Target, HTH merR-type domain-containing protein from Lactobacillus: MYLKEFIQKENTTPDTVRHYIYLKLLNPGRKGKNYWFTENETDTFEAIKEFQGLGFSLQEIKDIKKLHDESCSTEKQRKQNLKLIKDKIAVINAKINKLKMQKKVLEEVGEILQIKSIIETRKK

Starting minibinder: SWNWFTDFMESPVIAFIEEQGEQTGDQEGAELGKRIVREAFDESDTVAEALALVIKRLKENGFTEENAPELFDLLFQGLAAVSN

A model of the two together, with the target as the first chain:
Amino acid sequence: MYLKEFIQKENTTPDTVRHYIYLKLLNPGRKGKNYWFTENETDTFEAIKEFQGLGFSLQEIKDIKKLHDESCSTEKQRKQNLKLIKDKIAVINAKINKLKMQKKVLEEVGEILQIKSIIETRKK
Amino acid sequence: SWNWFTDFMESPVIAFIEEQGEQTGDQEGAELGKRIVREAFDESDTVAEALALVIKRLKENGFTEENAPELFDLLFQGLAAVSN
């Protein structure tokens, strides 16, 4: 399929697709002067979206693809991928804990301000 | 629907089973667990389907949340992450 059909099918933009091609994450063939996208490009694009949905950066996705291409189905690849997932989960958990603490502080301040407002109303 | 995202999600489950088999000396259990994982991923169209099938088949073959708690924690976390 040509670029316009691919953009419509994948619900994306020309700039996104060109950026992935620039990063060598997406490597379409050509028909004449135009890019030509096959099922391989569809599968690759959808894989990139899956990784981004899990919070991986495009640079991390490049590194994962490089390891896959160089070391596919090896014990080294499997152990490295386990480490990457554990590290990503740990980072996300740390962010969640920080947000929970921030929320708790704001709730406590809000309760204090509400109590002060009630006290001031009763003086009047 | 094999792709490098599917391979990425399969690989840590296989690695974890390998590490547990090495630490416990249960090579037979490790080989069974790895076969279950590989077959489930080969038979599934999505990672979410594959992980759900792995959990089901592991339980059918004597793996439990009590005897393999860390493995099931990894599988449940993975399933939750890919199930939007």

All structures here are computed, and the effects on binding are estimates drawn from them that no experiment has tested.

## Trial 1

How does the starting binder respond to p.Trp4Gln + p.Ser11Ala + p.Leu74Phe?

Result: It ranks lower, so the starting design remains the current lead. Trp4, in the binder's first helix, lies against a largely nonpolar target patch that includes Ile48, Phe51, Ile61 and Ile64. Glutamine probably suits this patch poorly, and alanine cannot make Ser11's hydrogen bond to target Asn81. The variant cannot be placed reliably, however, so no single cause is established.

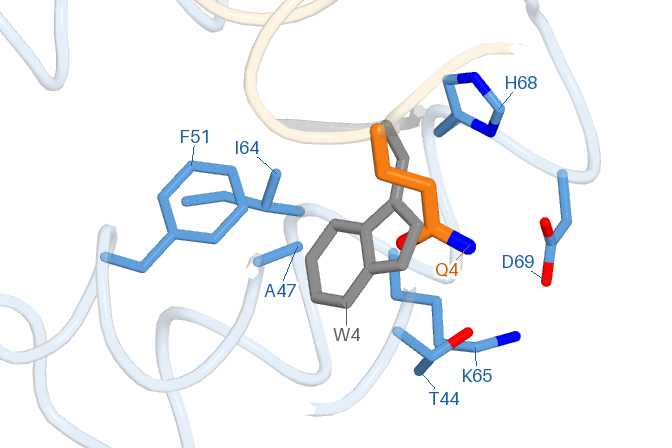
Binder p.Trp4Gln, with the old side chain gray, the new one orange, and target residues including Phe51, Ile64 and His68 blue. Only one of the repeated predictions is pictured each time, with dashes for its possible hydrogen bonds; the text follows the consensus of the predictions, so the two can differ.

## Trial 2

What does p.Pro12Val do within the binder's first helix?

Result: Predicted affinity increases greatly, and this becomes the current lead. Valine meets the same target residues as proline: Asn81, Leu82 and Ile85. It plausibly steadies the helix by restoring the backbone hydrogen-bond donor that proline lacks. Elsewhere, binder Glu19 gains a salt bridge to target Lys86, while binder Phe8 loses contact with target Phe56.

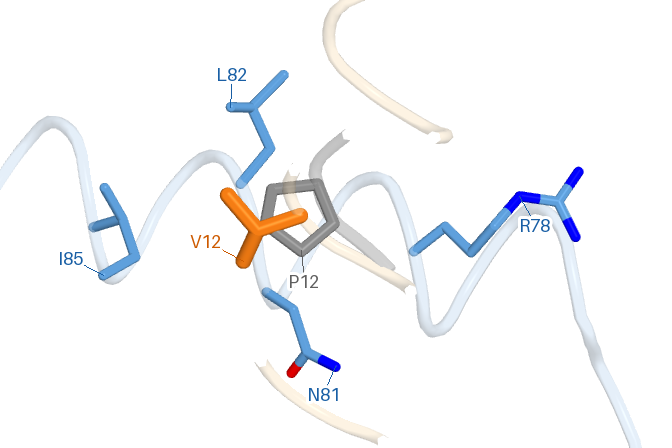
Binder p.Pro12Val beside target Asn81, Leu82 and Ile85.

## Trial 3

How does p.Phe5Glu + p.Ile14Trp compare with the current lead?

Result: The modelled interface deteriorates sharply, and neither substitution is kept. Binder Phe5 rests against target Ala47, Glu50, Phe51 and Leu54. Glutamate retains only the Phe51 packing and brings a negative charge near Glu50, a likely penalty. Binder Trp14 touches target Arg78 as isoleucine does, but binder Glu18 loses its salt bridge to that arginine, so either substitution could contribute.

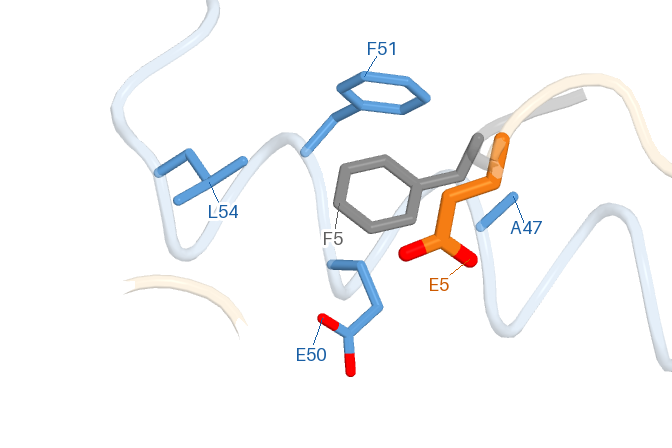
Binder p.Phe5Glu with target Ala47, Glu50, Phe51 and Leu54.

## Trial 4

What follows from p.Phe8Tyr + p.Glu18Gln + p.Glu19Thr, all in the first helix?

Result: The variant ranks far lower and is dropped. Its position on the target is uncertain, leaving only the old contacts to reason from. Binder Phe8 sits among target Phe51, Ile64, Asn81 and Ile85, where an added hydroxyl may be costly to bury. The neutral replacements for binder Glu18 and Glu19 also cannot form salt bridges with target Arg78 and Lys86.

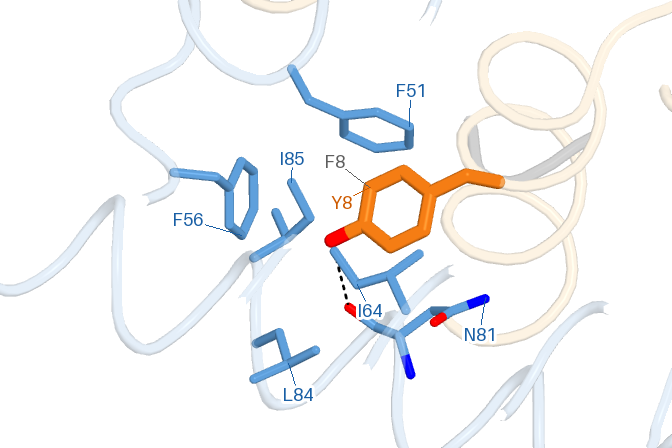
Binder p.Phe8Tyr among target Phe51, Ile64, Asn81 and Ile85.

## Trial 5

What happens when two binder tryptophans change through p.Trp2Arg + p.Trp4Phe?

Result: The modelled interface improves, and both substitutions enter the current lead. Phe4 keeps the tryptophan's target contacts and adds Thr44, suggesting that a smaller aromatic ring fits this patch well. Loop position 2 only grazes target Asp43 before and after, but binder Ser1 gains a hydrogen bond to Asp43, and binder Asn3 gains one to its backbone. Each substitution's share is unknown.

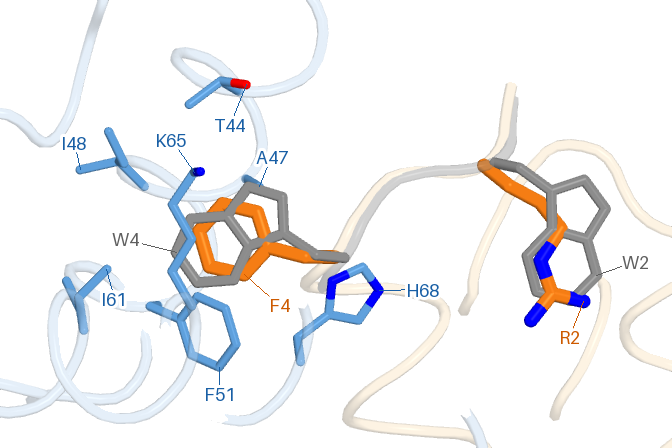
Binder p.Trp4Phe + p.Trp2Arg, with target residues including Thr44, Phe51 and His68.

## Trial 6

Where does p.Phe5Ile + p.Phe8Leu + p.Glu22Trp rank?

Result: Far lower, so the current lead stands. Binder Phe5 and Phe8 both touch target Phe51 and nearby nonpolar residues. Isoleucine and leucine remain hydrophobic but may not fill the space of those flat rings. Replacing binder Glu22 removes a negative charge near target Glu75, yet does not rescue the combination. Without a dependable model of the complex, the explanation stays tentative.

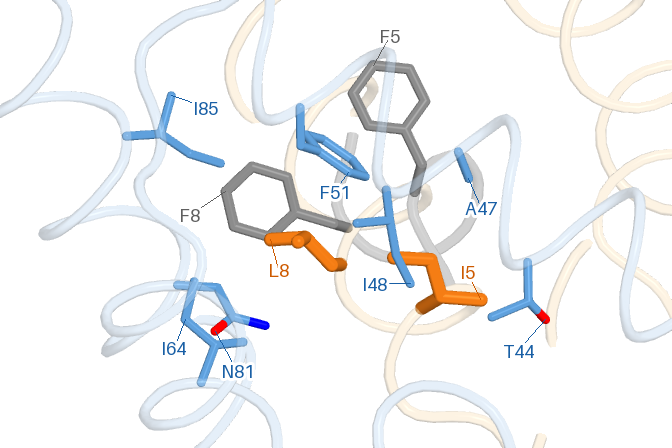
Binder p.Phe8Leu + p.Phe5Ile near target Ala47, Phe51, Ile64 and Ile85.

## Trial 7

What is the effect of p.Phe5Asn + p.Glu19Val?

Result: Predicted affinity decreases steeply, and the pair is discarded. Binder Asn5 hydrogen-bonds to target Glu50 and still touches Ala47 and Phe51, but no longer reaches Leu54. Binder Val19 gives up the salt bridge to target Lys86 and merely brushes Leu82. Contacts from binder Ser1, Asn3 and Phe4 also thin out. The new hydrogen bond apparently cannot repay these losses.

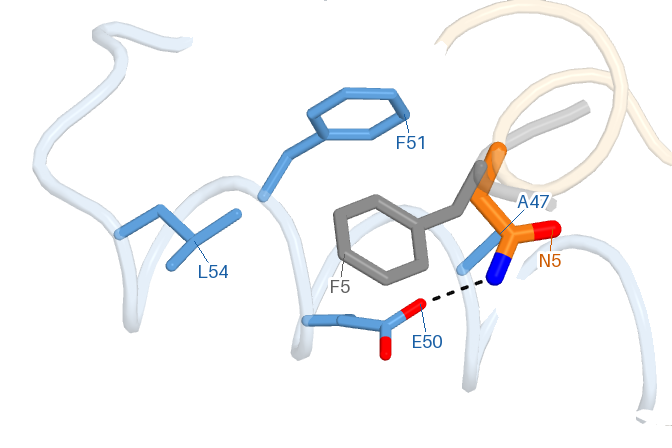
Binder p.Phe5Asn facing target Ala47, Glu50, Phe51 and Leu54.

## Trial 8

How do the nonpolar replacements p.Asn3Val + p.Glu19Phe fare?

Result: The design ranks much lower and is set aside. In the binder's opening loop, Val3 still touches target Asp43 but lacks asparagine's hydrogen bond to its backbone and the contact with Ala47. Binder Phe19 finds no lasting partner to replace target Lys86, and binder Phe4 loses target Thr44. Lost polar interactions at either substituted site could explain the drop.

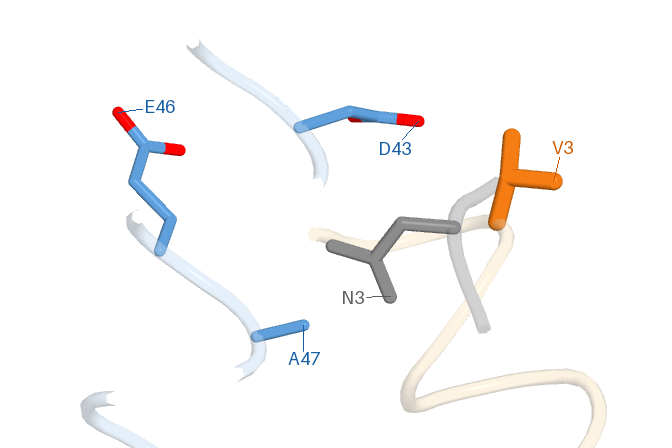
Binder p.Asn3Val beside target Asp43, Glu46 and Ala47.

## Trial 9

What does p.Ser1Gly do at the binder's amino terminus?

Result: Predicted affinity is essentially unchanged, and the current lead keeps serine. Glycine loses the hydrogen bond to target Asp43 and makes no consistent contact of its own. Because this substitution stands alone, it suggests that the bond is worth little, as is common at a flexible chain end where water competes.

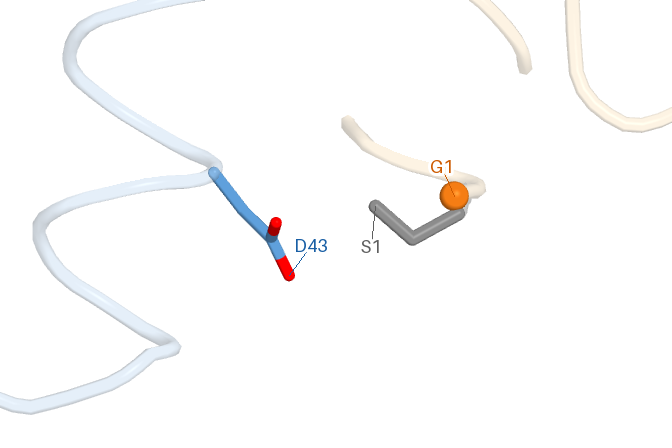
Binder p.Ser1Gly next to target Asp43.

## Trial 10

How does the interface respond to p.Asn3Thr + p.Val12Lys + p.Ala15Gln?

Result: The modelled interface deteriorates severely, and nothing is carried forward. Binder Val12 lies against target Asn81, Leu82 and Ile85, a mostly nonpolar setting that probably disfavors a long, charged lysine. The other substitutions might disturb binder Asn3's bond to target Asp43 or crowd target Arg78 and Leu82. No trustworthy arrangement of the complex emerges to distinguish these possibilities.

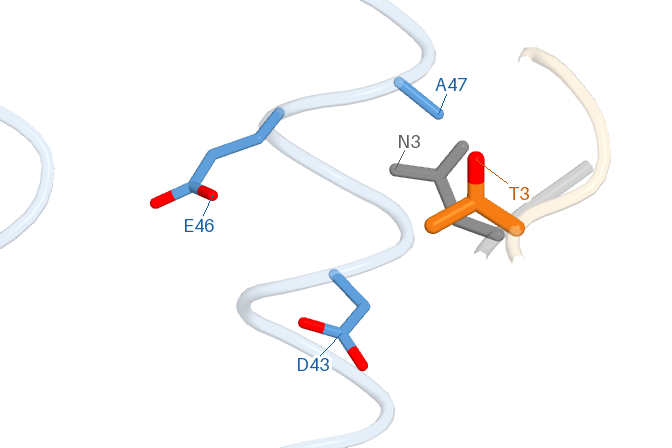
Binder p.Asn3Thr with target Asp43, Glu46 and Ala47.

## Trial 11

What comes of p.Phe16Ala + p.Gln20Asn + p.Gly78Leu?

Result: Predicted affinity increases, and all three join the current lead. In the binder's fourth helix, Leu78 reaches target Ile85, whereas glycine has no stable contact. Leucine adds nonpolar surface and may also stabilize the helix. Binder Ala16 retains only a trace of phenylalanine's contact with target Leu82, and position 20 stays off the interface. Binder Arg38 also no longer sits near the like-charged target Arg78. No substitution can be credited alone.

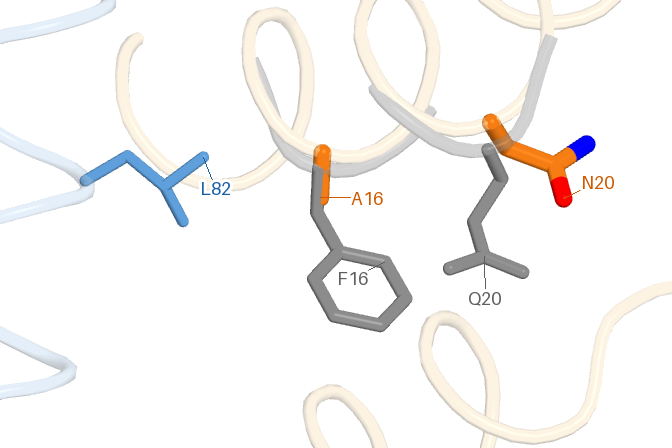
Binder p.Phe16Ala + p.Gln20Asn, shown with target Leu82.

## Trial 12

Where does p.Ser11Tyr + p.Ile14Asp + p.Glu19Met leave the design?

Result: It ranks far below the current lead, which is retained. Binder Tyr11 trades serine's hydrogen bond with target Asn81 for one with Ser73, and binder Asp14 replaces packing against target Arg78 with a salt bridge. Meanwhile, binder Met19 loses the bridge to target Lys86, and binder Leu78 parts from target Ile85. The new polar contacts seem worth less than those displaced.

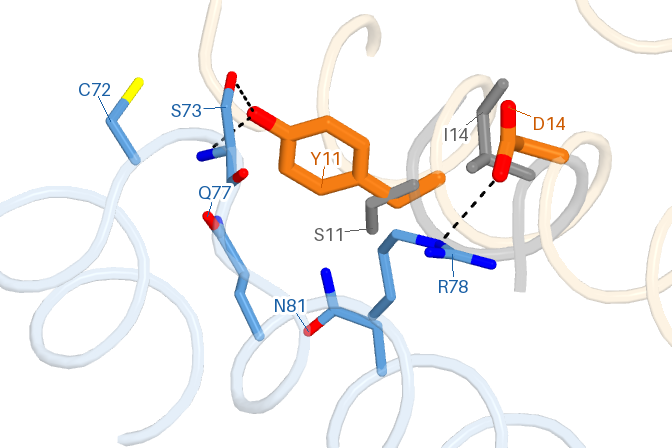
Binder p.Ser11Tyr + p.Ile14Asp near target Ser73, Gln77, Arg78 and Asn81.

## Trial 13

What changes with p.Ser11Thr + p.Leu74Trp?

Result: Predicted affinity decreases, so neither is adopted. Binder Thr11 preserves serine's hydrogen bond to target Asn81 and its contact with Arg78. In the fourth helix, binder Trp74 presses against target Leu82 and Ile85, which leucine only skims. However, binder Leu78 loses its Ile85 contact, and binder Lys34 approaches the positive target Arg78. The bulky ring may displace useful packing, though threonine's role is not isolated.

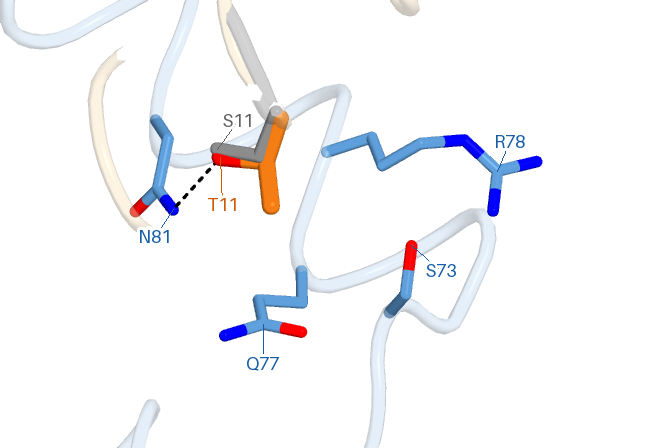
Binder p.Ser11Thr beside target Ser73, Gln77, Arg78 and Asn81.

## Trial 14

How does p.Ile14Leu + p.Ala15Gly + p.Ala16Gln rank?

Result: About level with the current lead, which stays. Binder Leu14 maintains the contact with target Arg78, while Gly15 loses most of alanine's packing against target Arg78 and Leu82. Binder Gln16 meets Leu82 and hydrogen-bonds to target Lys86. Like charges also draw together, binder Glu18 with target Glu75 and binder Lys34 with target Arg78. Gains and losses may roughly cancel.

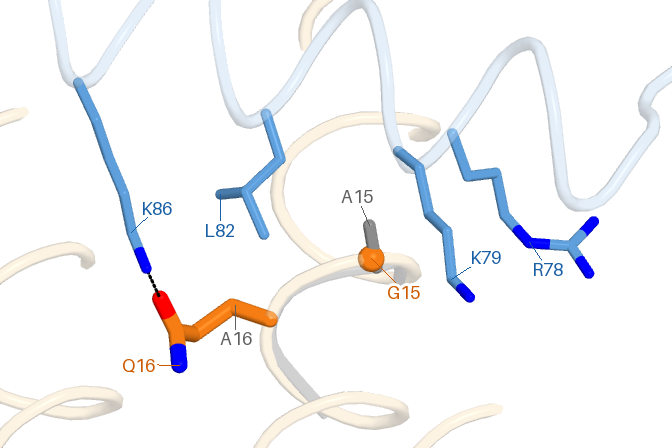
Binder p.Ala15Gly + p.Ala16Gln with target Arg78, Lys79, Leu82 and Lys86.

## Trial 15

What does p.Phe5Tyr + p.Ala15Gly + p.Asn67Asp do to predicted affinity?

Result: It holds about steady, and the substitutions are not kept. Binder Tyr5 covers target Ala47, Glu50, Phe51 and Leu54 just as phenylalanine does, suggesting that this site accepts a hydroxyl if the ring remains. Binder Gly15 again makes only faint contact with target Arg78 and Leu82. Binder position 67, in a loop, engages the target in neither form.

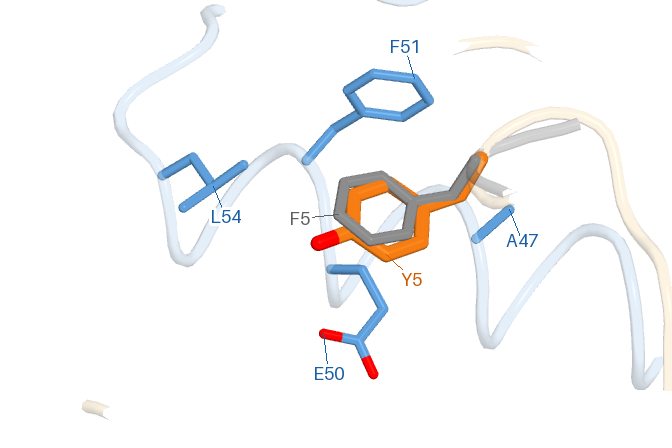
Binder p.Phe5Tyr against target Ala47, Glu50, Phe51 and Leu54.

## Trial 16

How does the binder fare with p.Phe5Arg + p.Leu74Tyr?

Result: The modelled interface deteriorates greatly, and both are rejected. Binder Arg5 forms a salt bridge with target Glu50 and keeps Ala47 and Phe51, but loses Leu54. Binder Tyr74 settles against target Leu82, while binder Ser1 and Asn3 lose contacts around target Asp43. Glutamate and asparagine at position 5 also miss Leu54, so aromatic coverage may matter more than charge pairing, although none was tested alone.

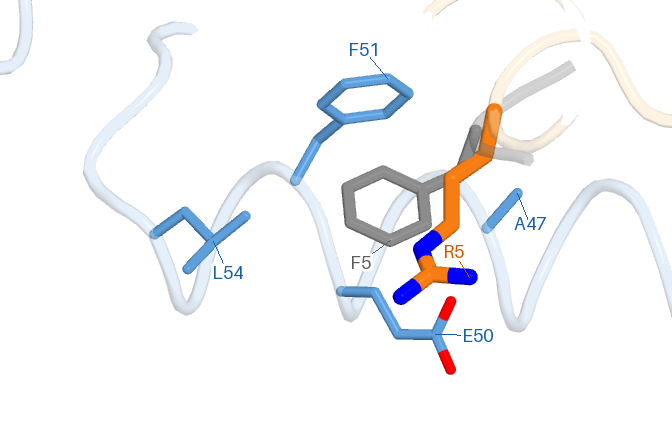
Binder p.Phe5Arg among target Ala47, Glu50, Phe51 and Leu54.

## Trial 17

What is the outcome of p.Ala15Glu + p.Glu18Tyr + p.Ala81Met?

Result: The ranking hardly moves, and the current lead remains. Binder Glu15 forms salt bridges with target Arg78 and Lys79, while Tyr18 exchanges its bridge to that arginine for packing. In the fourth helix, binder Met81 reaches target Leu54, Ile89 and Ile92, where alanine only grazes Leu54. Binder Gln77 also gains contacts with target Ile89 and Asn93. The contacts do not explain why these additions bring no clear benefit.

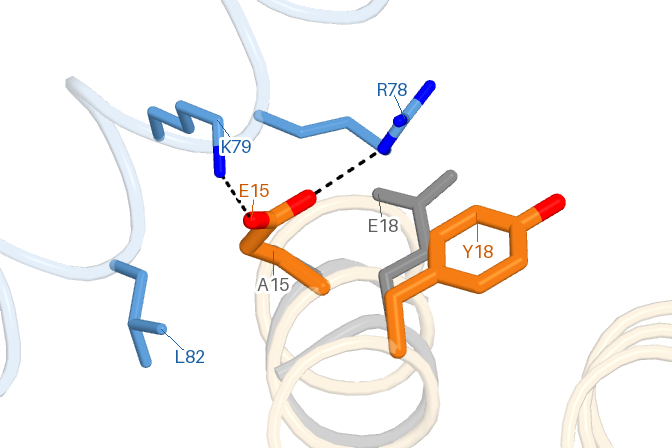
Binder p.Ala15Glu + p.Glu18Tyr near target Arg78, Lys79 and Leu82.

## The best design and what the target favors

The best design overall comes from trial 11 and ranks far higher than the start. It carries p.Trp2Arg + p.Trp4Phe + p.Pro12Val + p.Phe16Ala + p.Gln20Asn + p.Gly78Leu, and its interface is predicted with confidence.

Final sequence: SRNFFTDFMESVVIAAIEENGEQTGDQEGAELGKRIVREAFDESDTVAEALALVIKRLKENGFTEENAPELFDLLFQLLAAVSN

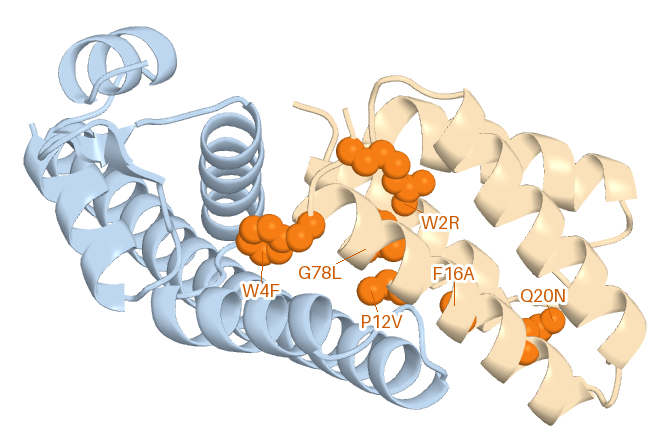
The final complex, with the target pale blue, the binder pale orange, and side chains that differ from the start as orange spheres.

The predictions favor a binder whose first helix presents aromatic rings at positions 4, 5 and 8 to the nonpolar surface around target Phe51. Phenylalanine serves at all three, and tyrosine appears tolerated at 5. Valine is strongly preferred to proline at binder position 12, the only gain traced to a single substitution. Leucine at binder position 78 may usefully extend the packing against target Ile85.

Around this core, the favored design has hydrogen bonds from binder Asn3, Asp7 and Ser11 to target Asp43, His68 and Asn81, respectively. Binder Glu18 and Glu19 supply negative charges for target Arg78 and Lys86. Binder positions 1 and 15 appear more permissive.

The predictions argue against nonaromatic residues at binder positions 4, 5 and 8, tyrosine at 8, lysine at 12, bulky rings at 11 or 74, and loss of Glu19. These cautions are inferred from combined substitutions, so each is less certain than the preference for Val12.